The target was UPF0301 protein Noc_0368 from Nitrosococcus oceani.

Target sequence: MKTMCYFRNHFLIAMPALDDVNFARTVTFICEHNQDGAMGIIINRPLSITLDQMLQHIKVKDCPQEVGEMPVFLGGPIQQERGFVLHRPIGQWETTLRVGDEVGITTSRDILDAITQGKGPPQTLIALGYAGWGPNQLEQELAENAWLSTPANSTVVFDTPYQQRWEAAAALAGVDLSRLSGEIGHA

Starting minibinder sequence: ELERIFRNPDRLFPSDEYLTPEELAALREGERYAAEIGMPPSKFRFLFALNGPRYPPAVERYRRAQ

A model of the two together, with the target as the first chain:
Amino acid sequence: MKTMCYFRNHFLIAMPALDDVNFARTVTFICEHNQDGAMGIIINRPLSITLDQMLQHIKVKDCPQEVGEMPVFLGGPIQQERGFVLHRPIGQWETTLRVGDEVGITTSRDILDAITQGKGPPQTLIALGYAGWGPNQLEQELAENAWLSTPANSTVVFDTPYQQRWEAAAALAGVDLSRLSGEIGHA
Amino acid sequence: ELERIFRNPDRLFPSDEYLTPEELAALREGERYAAEIGMPPSKFRFLFALNGPRYPPAVERYRRAQ
């Protein structure tokens, strides 16, 4: 059977041996995957800035303290000058892609404005930049065992502390990464 | 690095008001075509945002992928 296996709405989990500086020890949430390539958001690499610091750079007025303290993530190496919001529920935003039945990804200003007014979706992850793969590239990398993949789980995206997301995503696939990596903490 | 990211703050979350007339015309033509082939407008806008002003090549790529 010629079944094309695409990983939209999956986690892509870097295997311990992956040493690409952009992806080592990362979890990427795949938002789109088809014959033209793939696009995803790294969900466990926070930037050194919070949302209120990001908002100061784009000259947005004050937001609620708890909203302003939200972390901003480095979503990947591509177009880091572009912002993205992973969110649940999907809602109705101007520029949004449905990733699964519950999660959307939005890049239009309307969702950012809602968030800064305390009226955004109840669950959000804000990222700058994204990860991308060309045609057949992700499939080839999976065949080379660079990644573990597993259906995504919104708890890992929104509720699990980001420091635990790599191990938590692997656990969804039945894998204990500490046993695969015996060299955690070594150069 | 952060300075590079924020050099053009209006582009961080795209808005139609920051598009050139050519980009806006391409967006509107693409939205019309997306509706004709059954692609949700918000999905088309997302793909347009990722590819920049390379519409109609972006619409043509989507059509070939169908």

Every structure and effect described here was computed rather than measured.

The first step was I5L, in the binder's first helix, where Ile5 rested against target Gln80. Carrying I5L, the binder was predicted to bind better than the starting design, and it became the baseline. Leu5 kept Gln80 and also reached target Leu47 and Leu128, while binder Arg11 gained a salt bridge to target Glu81. Leucine branches farther from the backbone than isoleucine, which probably suited this hydrophobic patch.

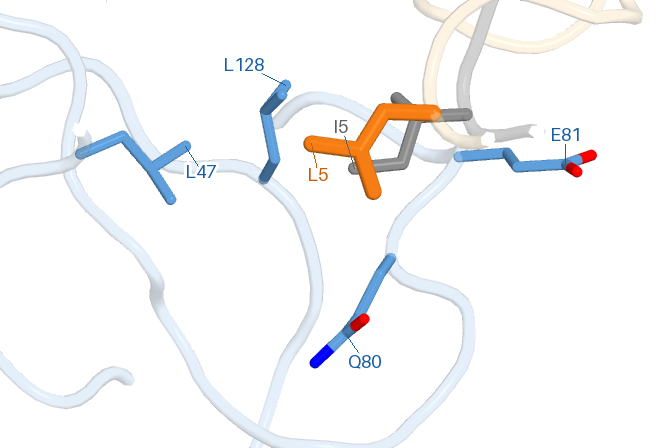
I5L, with the old side chain in gray, the new one in orange, and target Leu47, Gln80, Glu81 and Leu128 in blue. In every panel, a dashed line is a polar contact in that particular model; the discussion ignores those that don't recur across predictions.

The second step, P41A, replaced a proline in the third helix that had no stable contact with the target. With this mutation, predicted affinity held steady, and the baseline was retained. Ala41 made no lasting contact either, which may explain the indifference, although binder Leu5 lost touch with target Leu128.

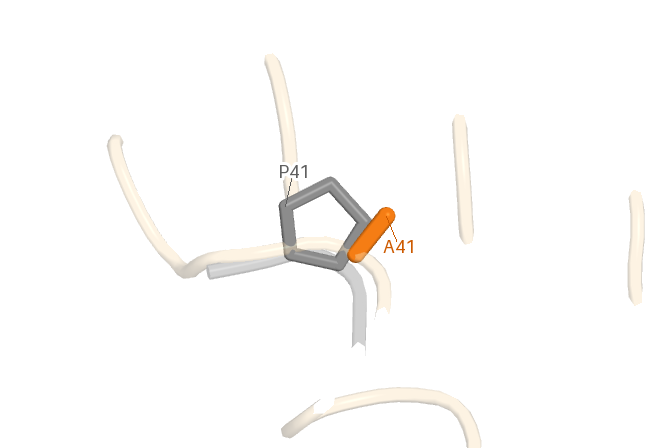
P41A, with no target residue near enough to be drawn.

Next came K43I, in the same helix. Lys43 lay against target Leu97 and shared a backbone hydrogen bond with target Thr96. Against the baseline, K43I was predicted to leave a far poorer binder, and it was discarded. Ile43 only grazed Leu97, the binder shifted on the target, and both position 43 and binder Ser42 lost their backbone bonds to Thr96. A β-branched side chain may have fitted badly where the two backbones met.

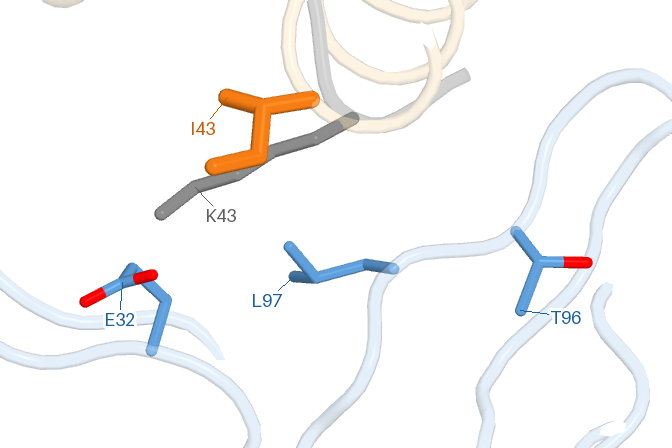
K43I beside target Glu32, Thr96 and Leu97.

The fourth step, P14A, altered the loop after the first helix, where Pro14 touched target Arg82. The variant showed a gain in predicted affinity and became the baseline. Ala14 packed against target Thr107 and formed backbone hydrogen bonds with both Thr107 and Arg109. Binder Leu12 took up contact with Arg82, though the salt bridge from binder Arg11 was lost. Proline lacks an amide hydrogen and restricts the chain, so alanine probably freed the loop to pair with the target's backbone.

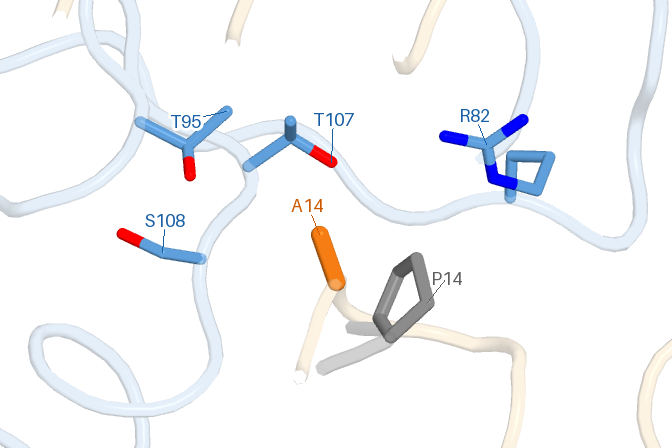
P14A among target Arg82, Thr95, Thr107 and Ser108.

In the fifth step, V59I enlarged a valine of the fourth helix that had no regular partner on the target. Carrying V59I, the binder was essentially unchanged in modelled binding, so the mutation was not kept. Ile59 likewise stayed off the target, apparently giving its extra carbon nothing to do there.

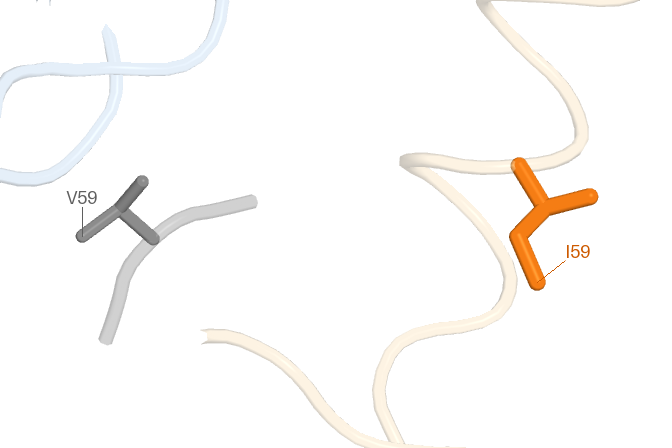
V59I, with the old binder overlaid on the new pose and no target residue in range.

The sixth step was F6L, in the first helix, where Phe6 contacted target Ile49, Met54, His57 and Leu128. When the binder was modified in this way, its predicted affinity fell, and the baseline stood. Leu6 held only Met54 and His57, although binder Leu2 picked up Ile49. The smaller side chain seemed unable to span the surface that the ring had covered.

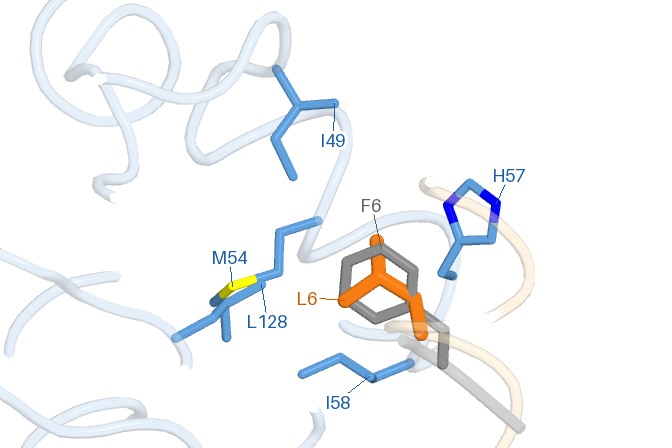
F6L with target Ile49, Met54, His57, Ile58 and Leu128.

The seventh step paired E3Q in the first helix with R63H in the fourth. Neither Glu3 nor Arg63 engaged the target consistently. Against the baseline, the pair was predicted to leave binding about the same, and it was set aside. Binder Leu2 again met target Ile49, but Gln3 and His63 remained outside the interface, presumably the reason the lost charges mattered little.

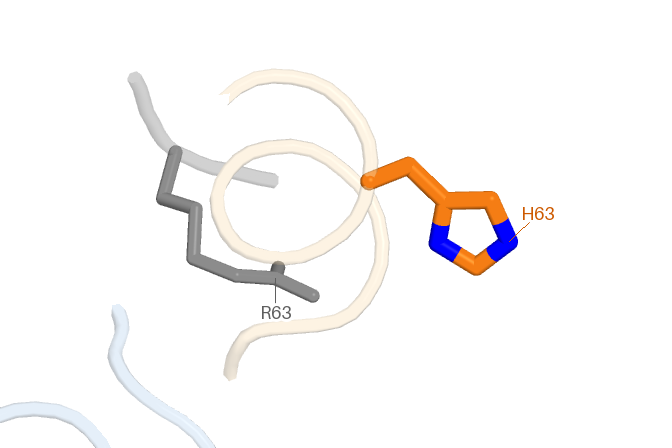
R63H, with the old binder overlaid on the new pose and no target residue close enough to show.

The eighth step, F6Y, added a hydroxyl to the ring that lay on target Ile49, Met54, His57 and Leu128. The result was a loss of predicted affinity, and Phe6 stayed. Tyr6 retained only His57, while binder Leu2 and Leu5 gained contacts with target Ile49 and Glu81, respectively. Burying a hydroxyl on a largely nonpolar surface is costly, and this may have displaced the ring.

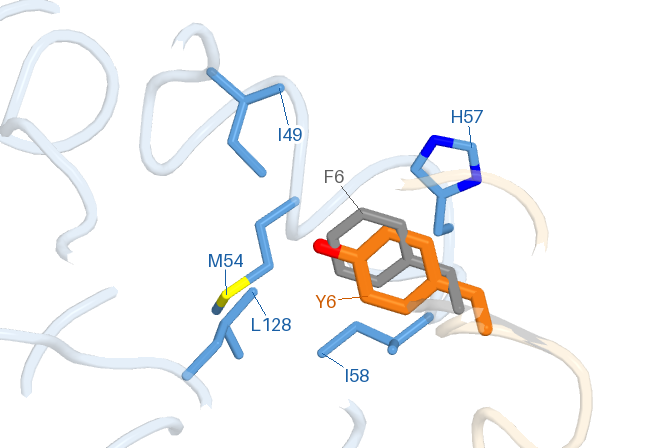
F6Y with target Ile49, Met54, His57, Ile58 and Leu128.

The ninth step combined F6L with P53F. Phe6 still covered the same patch, whereas Pro53, in the loop after the third helix, had no firm contact with the target. Carrying both mutations, the binder was improved in predicted binding and became the baseline. Leu6 again held only target Met54 and His57, but Phe53 lay against target Arg82, which also gained a hydrogen bond involving binder Leu12. Binder Lys43 lost its backbone bond to target Thr96. Because F6L alone had been unfavorable on the same baseline, the gain probably came from Phe53, as aromatic rings pack well against arginine.

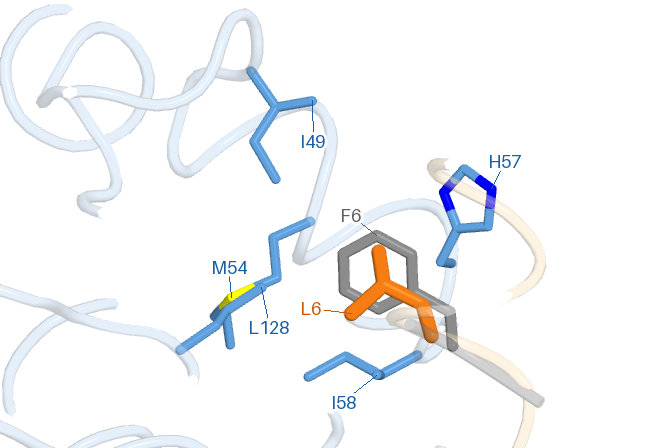
F6L, one of the paired mutations, with target Ile49, Met54, His57, Ile58 and Leu128.

The tenth step was F13H. Phe13, in the binder's first loop, nestled among target Gly83, Val85, Thr107, Ser108, Arg109 and Leu112. With this mutation, computed affinity fell, and phenylalanine was retained. His13 touched only Arg109, and its neighbors loosened as well: binder Leu12 lost target Arg82, and binder Ala14 lost its backbone bond to Arg109, despite gaining some packing. The smaller, more polar ring probably filled this pocket too poorly to anchor the loop.

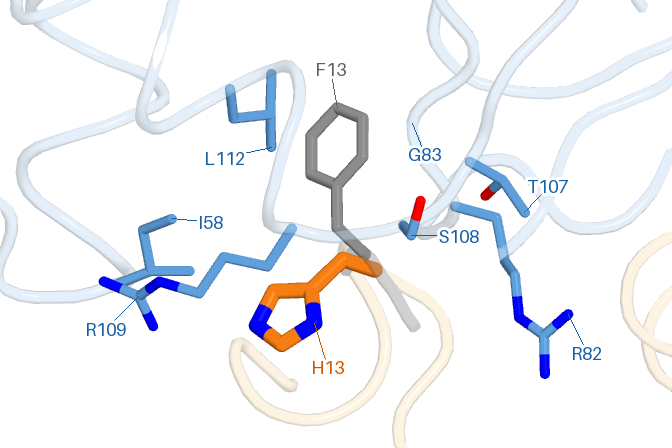
F13H amid target Ile58, Arg82, Gly83, Thr107, Ser108, Arg109 and Leu112.

The eleventh step introduced P9L and K43D. Pro9, in the first loop, rested on target Ile58, while Lys43 now formed a salt bridge with target Glu32, touched Leu97 and lay near the target's Arg8. Against the baseline, these mutations were predicted to give a far poorer binder, and both were dropped. Leu9 touched target His57 instead of Ile58. Asp43 kept Leu97 but lost the salt bridge, and binder Ser42 lost its backbone bond to target Thr96. An acid near Glu32 was a plausible cause, but the two mutations' effects could not be separated.

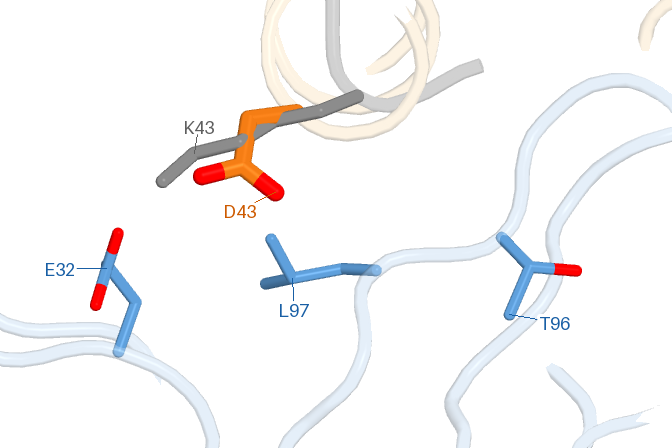
K43D beside target Glu32, Thr96 and Leu97.

The twelfth step, F46W, enlarged a third-helix residue seated among target Met39, Phe84, Thr95, Thr96, Leu97, Ile105 and Thr107. The variant lost predicted affinity and was not adopted. Trp46 kept most of these partners, exchanging Thr95 for Thr106. However, binder Ser42 lost its backbone bond to Thr96, and binder Lys43 and Leu50 came away from Leu97 and Met39, respectively. The bulkier ring probably wedged the helix outward.

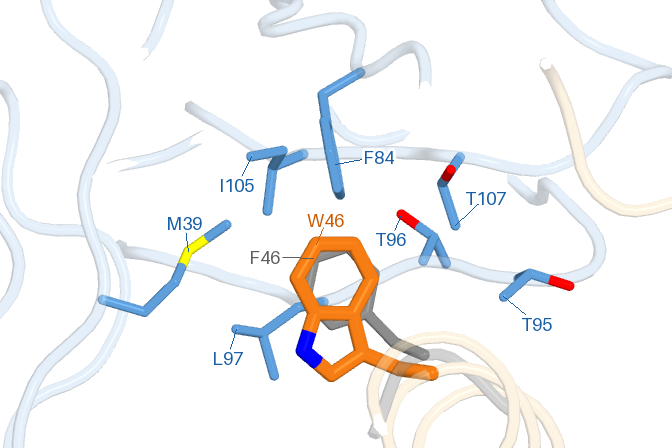
F46W among target Met39, Phe84, Thr95, Thr96, Leu97, Ile105 and Thr107.

The thirteenth step joined F53P with V59I. Phe53 lay on target Arg82, and Val59 still had no stable partner. Carrying this pair, the binder was greatly impaired in predicted binding, and the baseline stood. Neither new residue engaged the target. Hydrogen bonds from binder Arg4, Leu12 and Leu50 to target Gln80, Arg82 and Gln79, respectively, disappeared, although the third helix gained bonds to target Thr95 and Thr96. Since V59I had earlier been neutral, removal of the ring was the likelier cause.

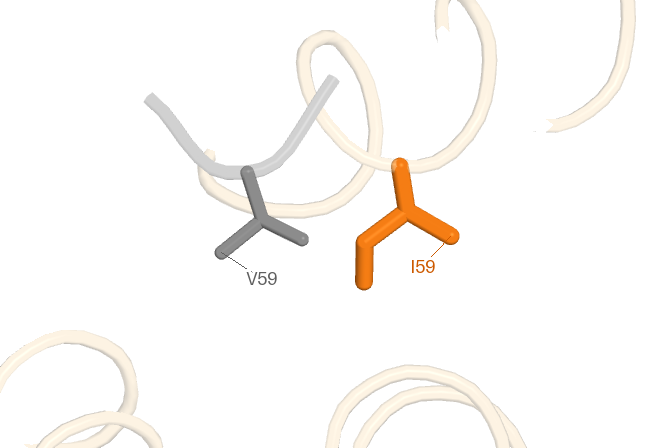
V59I from the paired mutations, with the old binder overlaid on the new pose and no target residue in range.

The fourteenth step made V59I alone, changing the same noncontacting valine with Phe53 in place. With this mutation, predicted affinity rose, and the variant became the baseline. Ile59 still made no steady contact, but binder Lys43 regained its backbone bond to target Thr96, and binder Pro57 replaced Arg61 in packing against target Asp36. A small adjustment of the fourth helix was possible, though the contacts did not explain why a formerly neutral mutation now helped.

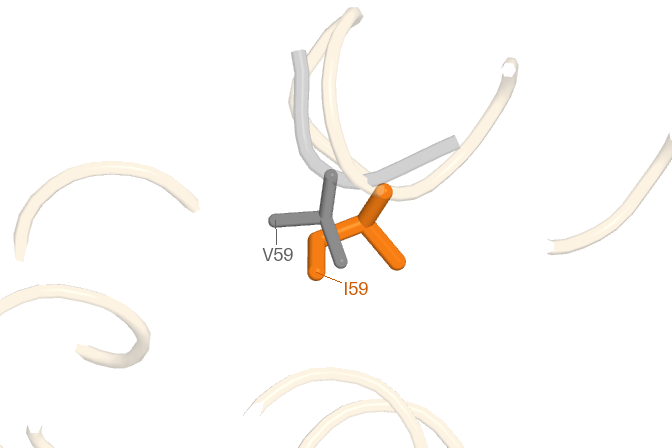
V59I, with no target residue near enough to be drawn.

The fifteenth step combined E1L with P9V. Glu1, at the binder's amino terminus, had no lasting contact, and Pro9 rested on target Ile58. Against the baseline, the pair was predicted to leave a poorer binder, and it was rejected. Val9 kept Ile58, and Leu1 reached target Leu47, Gln80 and Leu128, but binder Leu5 lost Leu47 and binder Leu2 lost target Ile49. Leu1 may have competed with its neighbors, or the loop may have missed the rigidity of proline; neither mutation was tested alone.

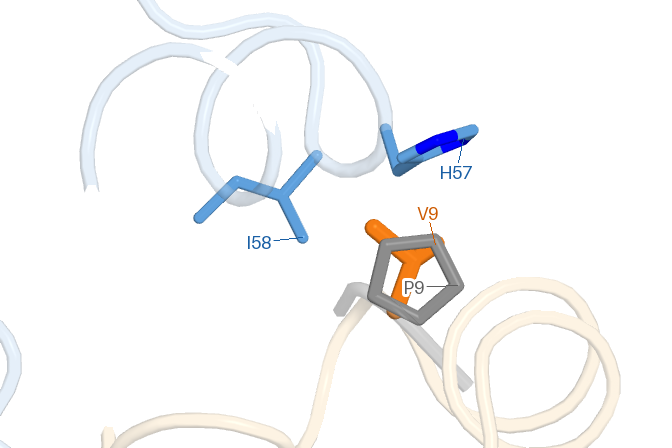
P9V beside target His57 and Ile58.

The best design therefore came from the fourteenth step and carried I5L, F6L, P14A, P53F and V59I. It was predicted to bind far better than the starting design, with a confidently modelled interface.

Final binder sequence: ELERLLRNPDRLFASDEYLTPEELAALREGERYAAEIGMPPSKFRFLFALNGFRYPPAIERYRRAQ

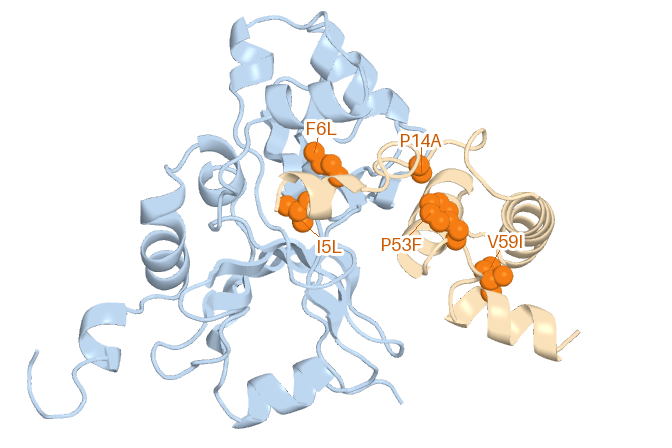
The final complex, with the target in pale blue, the binder in pale orange, and side chains that differ from the start as orange spheres.

Taken together, the predictions favored a binder anchored by phenylalanines at positions 13 and 46, with another at position 53 against target Arg82. They favored leucine at position 5 on target Leu47 and Leu128, and alanine at position 14 for backbone pairing with target Thr107 and Arg109. Lysine suited position 43, near target Glu32 and beside the backbone bonds to Thr96. Position 6 preferred a nonpolar side chain, with leucine adopted only alongside Phe53, while Ile59 helped only in that later background and apparently indirectly.

The predictions disfavored histidine at position 13, tyrosine at 6, tryptophan at 46, isoleucine and possibly aspartate at 43, and proline at 14 or 53. More generally, they suggested choosing side chains that fill the target's nonpolar sites without disturbing the backbone hydrogen bonds nearby.